# A minibinder for 6,7-dimethyl-8-ribityllumazine synthase

Our target was 6,7-dimethyl-8-ribityllumazine synthase from Pseudomonadota.

Target sequence: MTGIKTIEGMMTPNDGRYAIVVTRWNAYVVESLVEGAIDSLKRHGVKEDQLTIIRCPGAFELPLVVKKVAASGKYDAIIALGAVIRGGTPHFEFVAGECTKGMSSVMMEKEIPVSFGVLTVDTIEQAIERAGTKMGNKGEEAALAAFEMVSLLKNLES

Starting binder: MLEEAKKLAKKYKEEVKKSDKKSLLIHNLLKELYEMLPKEYFHEISKRLDKFFKENDLFQAPGFDLKTSIDIINVVLETLDEIEEAMQ

Every structure and binding outcome here came from a prediction model, and none was measured.

## The two helices and the loop

Let's begin with four swaps in the binder: H27F, K31R, Y34F and D50M. In the model, they appeared to have essentially no effect on binding. The old side chains had all made hydrogen bonds, to target residues including S32, G132, E129 and I124. The new ones offered packing instead, with F27 reaching the target's V29 and I128, and M50 its I85 and G87. Perhaps added nonpolar contact paid for the lost bonds. The starting design stayed.

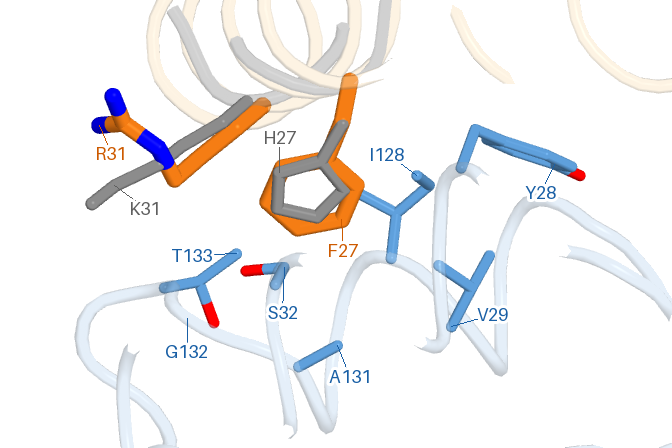
H27F and K31R, with old side chains in gray, new ones in orange, and target residues including Y28, S32 and T133 in blue. Here and below, any dashes link polar atoms that lie close in one sampled model; the text goes by what most predictions agree on, which may be fewer bonds.

The next variant carried S46N, K54R and F59W. On this prediction, they would make binding far weaker. N46 lost serine's hydrogen bond to the backbone of target E125, while position 54 hardly met the target either way. In the binder's loop, tryptophan kept much of phenylalanine's packing but lost the target's G87 and a backbone hydrogen bond to its N26. Either 46 or 59 may have had too little room for a larger residue.

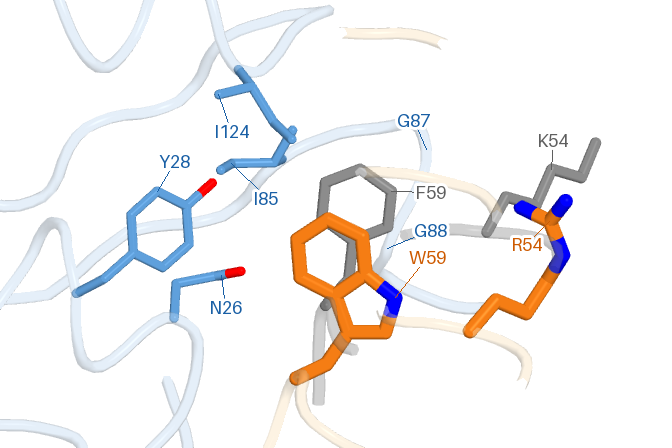
F59W and K54R, shown with target N26, I85, G87, G88 and I124.

D50S and F53I, within the binding region, strongly disfavored predicted binding. D50 had hydrogen-bonded to the backbone of target I124, a residue the shorter serine only grazed. F53 had bridged the target's Y28 and I124, whereas isoleucine reached just Y28. Notice that both swaps loosened the hold on the same hydrophobic residue, a plausible reason for the loss.

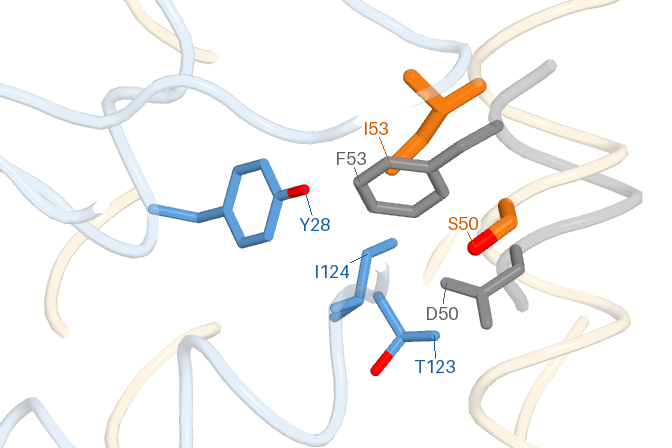
F53I and D50S beside target Y28, T123 and I124.

Over in the loop, Q60N and A61N appeared to leave modelled binding about where it was. N60 gave up glutamine's packing against target W25 but kept the hydrogen bond to the backbone of target G88. Position 61 only brushed the surface before and after, so apparently little was at stake. Neither swap was kept.

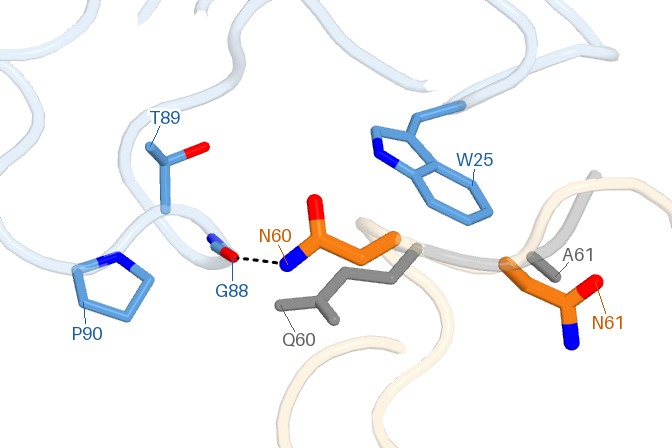
Q60N and A61N near target W25, G88, T89 and P90.

What about D50E, F59L and A61L? The prediction was that they would make binding weaker. Glutamate preserved the hydrogen bond to the backbone of target I124, and position 61 stayed peripheral. But where F59 had lain against the target's I85, G87, G88 and I124, leucine packed only against its W25 and G88. That made the missing ring the likeliest cause.

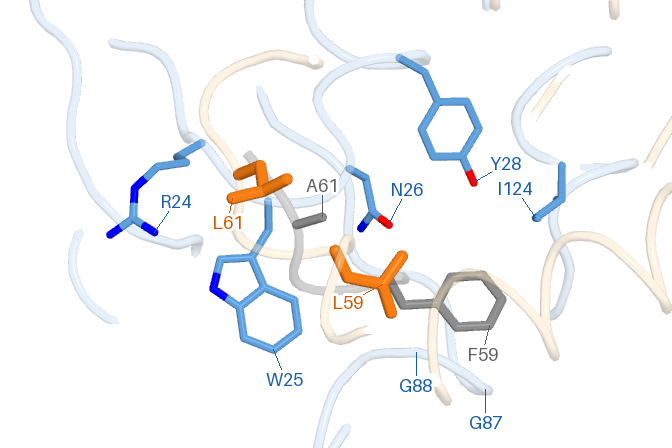
F59L and A61L among target W25, N26, G87, G88 and I124.

L24N and D50L, one on each binding helix, disfavored binding in the model. N24 all but lost leucine's contact with target E35. L50 still touched target I124, but a hydrocarbon side chain cannot accept a hydrogen bond from the backbone as aspartate can. The binder's K31 also lost its bond to target G132, so the cost may have been shared. The starting design remained the best so far.

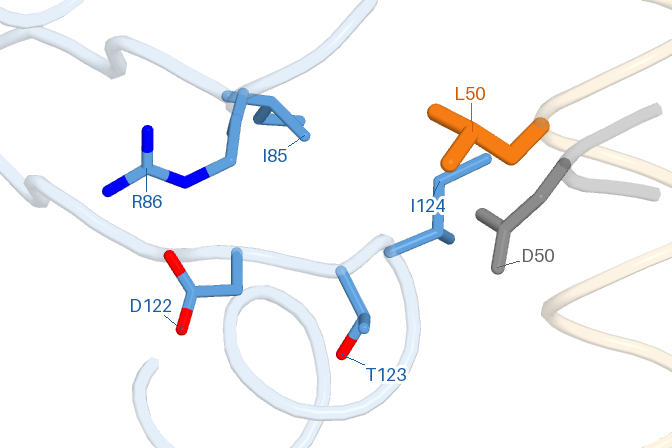
D50L beside target I85, T123 and I124.

## Around the target's Y28, I124 and E125

Then came S23H and H43S, which appeared to improve predicted binding. H23 rested on the target's A27 and Y28, as serine had, and S43 hydrogen-bonded to target E125, as histidine had. Apart from a new touch between binder L24 and target E31, the contacts offered little explanation. Both swaps were carried forward.

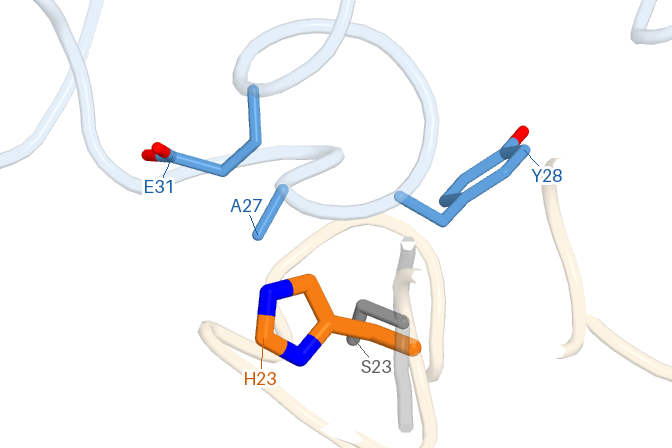
S23H next to target A27, Y28 and E31.

To that design, a variant added L24H and F59W. By this prediction, the pair would make binding much weaker. H24 exchanged packing on target E31 for a hydrogen bond to target E35. W59 kept phenylalanine's partners and even added a bond to the backbone of target G87, while binder D50 slipped off target T123. Those contacts hardly explained so large a drop, but tryptophan at 59 had now featured in two heavy losses.

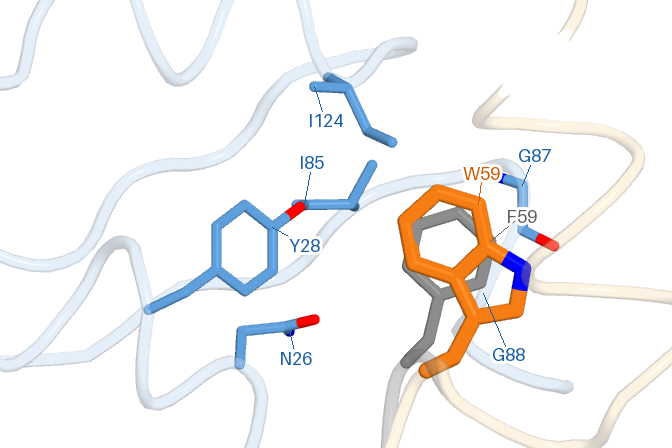
F59W with target I85, G87, G88 and I124.

Spread across the binding region, H23D, F42M, D50E and Q60E together favored modelled binding. D23 added a hydrogen bond to the backbone of target Y28, near the start of a helix, where exposed amide groups often welcome a carboxylate. M42 and E50 kept their predecessors' contacts with the target's T123, I124 and E125, and E60 gained a bond from its own backbone to target W25. The new bonds may have helped, though no swap was tested alone. All four entered the best design so far.

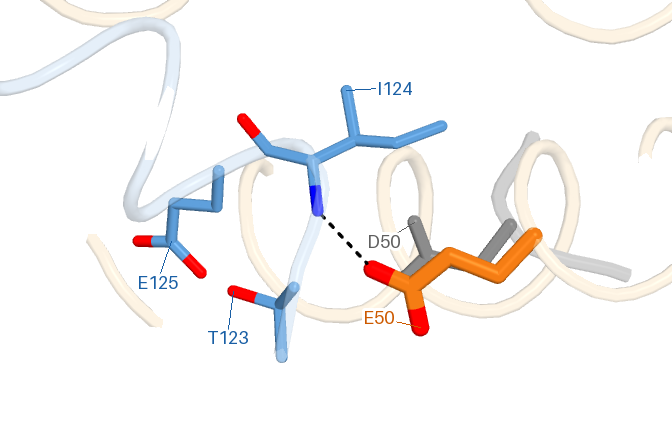
D50E alongside target T123, I124 and E125.

L24F and F59E appeared to impair binding in the prediction. F24 leaned on target E35 just as leucine had. E59, however, left the target's I85, G87 and I124 and packed only on its G88. A charged side chain was presumably a poor match for two isoleucines.

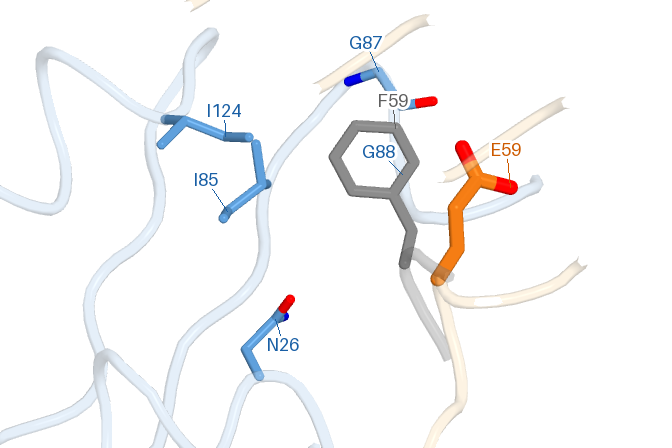
F59E near target I85, G87, G88 and I124.

Now consider L24E, K39R and P62G. As computed, they would make binding stronger. K39 had been forming a salt bridge with target E125 alone, and arginine, with its broad charged tip, engaged both E125 and E129. The other swaps looked less helpful: E24 put a negative charge near target E35, and G62 lost most of proline's contact with target R24. Arginine was therefore the natural candidate, though that is an inference. All three were carried forward.

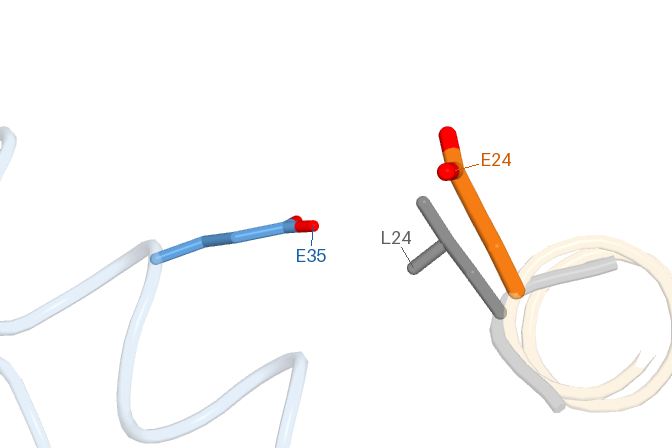
L24E opposite target E35.

E50K and F59T, within the binding region, heavily disfavored predicted binding. The model could no longer place the binder reliably, so we have only the old contacts to go on. E50 had bonded to the backbone of target I124, and F59 had covered the target's I85, G87 and I124. Lysine cannot accept that bond and threonine is much smaller than phenylalanine, so both may have hurt.

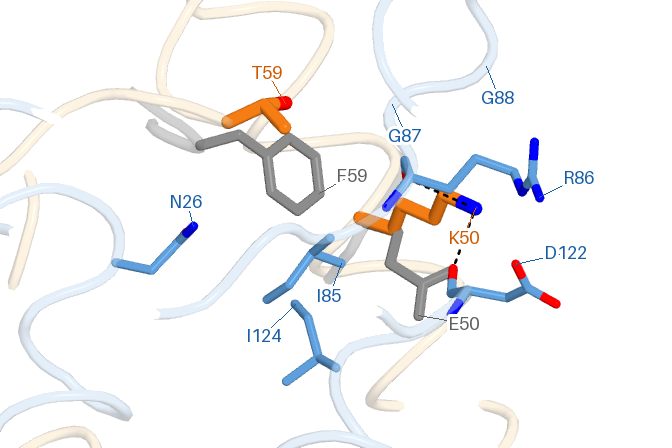
F59T and E50K, shown with target N26, I85, G87 and I124.

## Along the binder's helical face

Another variant combined D23Y, L30W, K31Y and E60I, which appeared to impair modelled binding severely. Again, no trustworthy arrangement of the complex emerged. Previously, D23 had bonded to target Y28, L30 had packed on target Y28 and I128, K31 on target G132 and T133, and E60 on target W25. Three bulky rings on one helix may simply have crowded this surface.

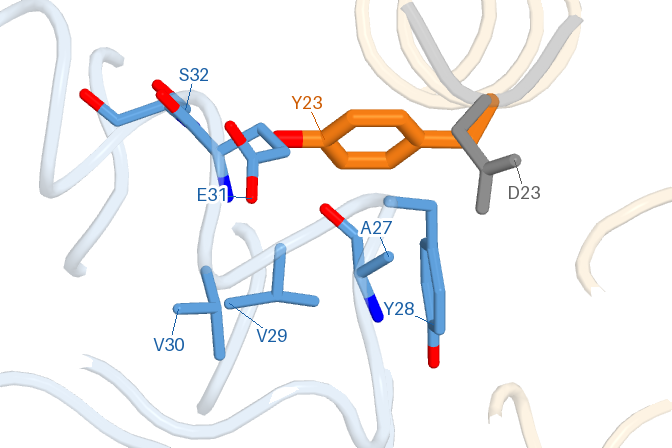
D23Y, with the variant laid onto the earlier design's pose, near target A27, Y28 and E31.

With Y34K, M42W, S43A and E60A, the prediction was that binding would be far weaker, and the binder's placement was too uncertain to read new contacts. Y34 and S43 had supplied hydrogen bonds to the target's E129 and E125, respectively, while M42 had packed on target E125 and E60 on target W25. Removing both hydroxyls while adding bulk at 42 could have spoiled the fit around those glutamates, despite lysine's positive charge.

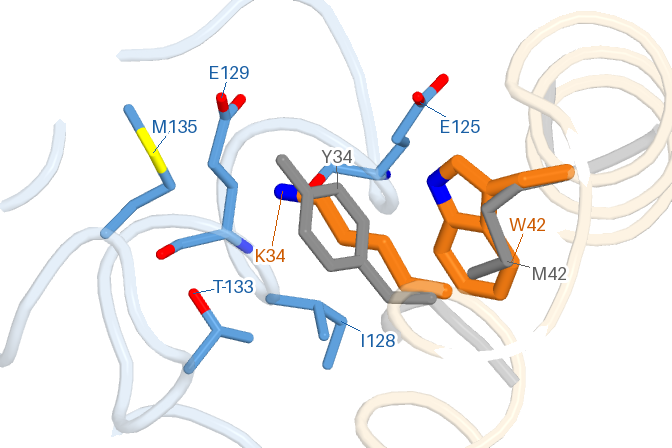
Y34K and M42W, overlaid on the earlier design's pose, with target E125, I128, E129 and T133.

D23N, E24L and S46G, on the binding helices, sharply disfavored binding in the model. N23 bonded to target E31 instead of the backbone of target Y28. G46 lost serine's bond to the backbone of target E125, and binder R39 lost its salt bridge to that same residue. L24 removed the like-charge pairing and packed on the target's E31 and E35, but that apparently could not compensate. Glycine may also have destabilized its helix.

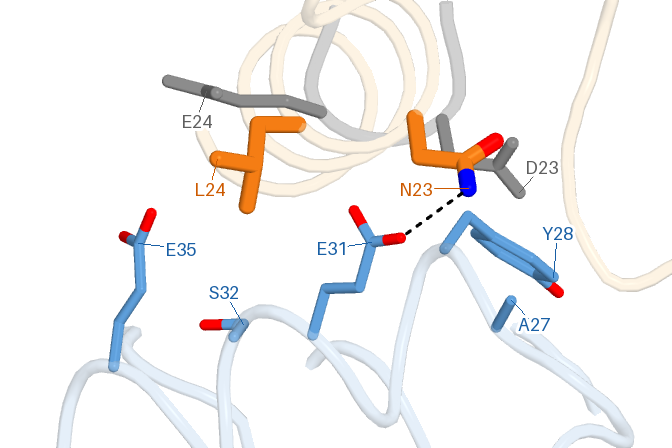
D23N and E24L facing target A27, Y28, E31, S32 and E35.

## The whole interface

The best design overall was the one reached with L24E, K39R and P62G. Relative to the start, it carried S23D, L24E, K39R, F42M, H43S, D50E, Q60E and P62G. It was predicted to bind far better, and the model was confident in its interface.

Final binder: MLEEAKKLAKKYKEEVKKSDKKDELIHNLLKELYEMLPREYMSEISKRLEKFFKENDLFEAGGFDLKTSIDIINVVLETLDEIEEAMQ

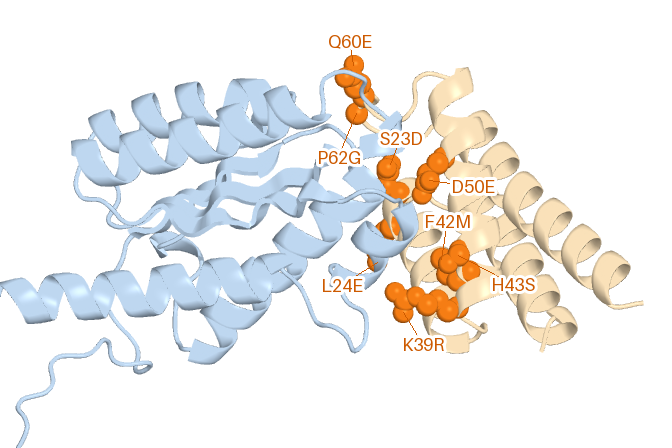
The final complex, with the target in pale blue, the binder in pale orange, and side chains that differ from the start as orange spheres.

So what did this target want? Around its I85, I124 and Y28, the predictions favored phenylalanine at binder positions 59 and 53. Every variant that replaced F59, whether with tryptophan, leucine, glutamate or threonine, fared worse, though each carried other swaps too.

They also favored side chains that hydrogen-bonded to the target's backbone: aspartate at 23, serine at 46, and a carboxylate at 50, although methionine was tolerated there in one combination. Facing the target's acidic E125 and E129, the preferred set was arginine at 39 with hydroxyls at 34 and 43. Binder positions 60 to 62 were more forgiving.

As for what to avoid, the predictions went against variants that crowded the helical face with large rings, shrank the side chains around target I124, or stripped hydrogen bonds from target E125. Because the swaps always came in groups, each of these preferences remains an inference.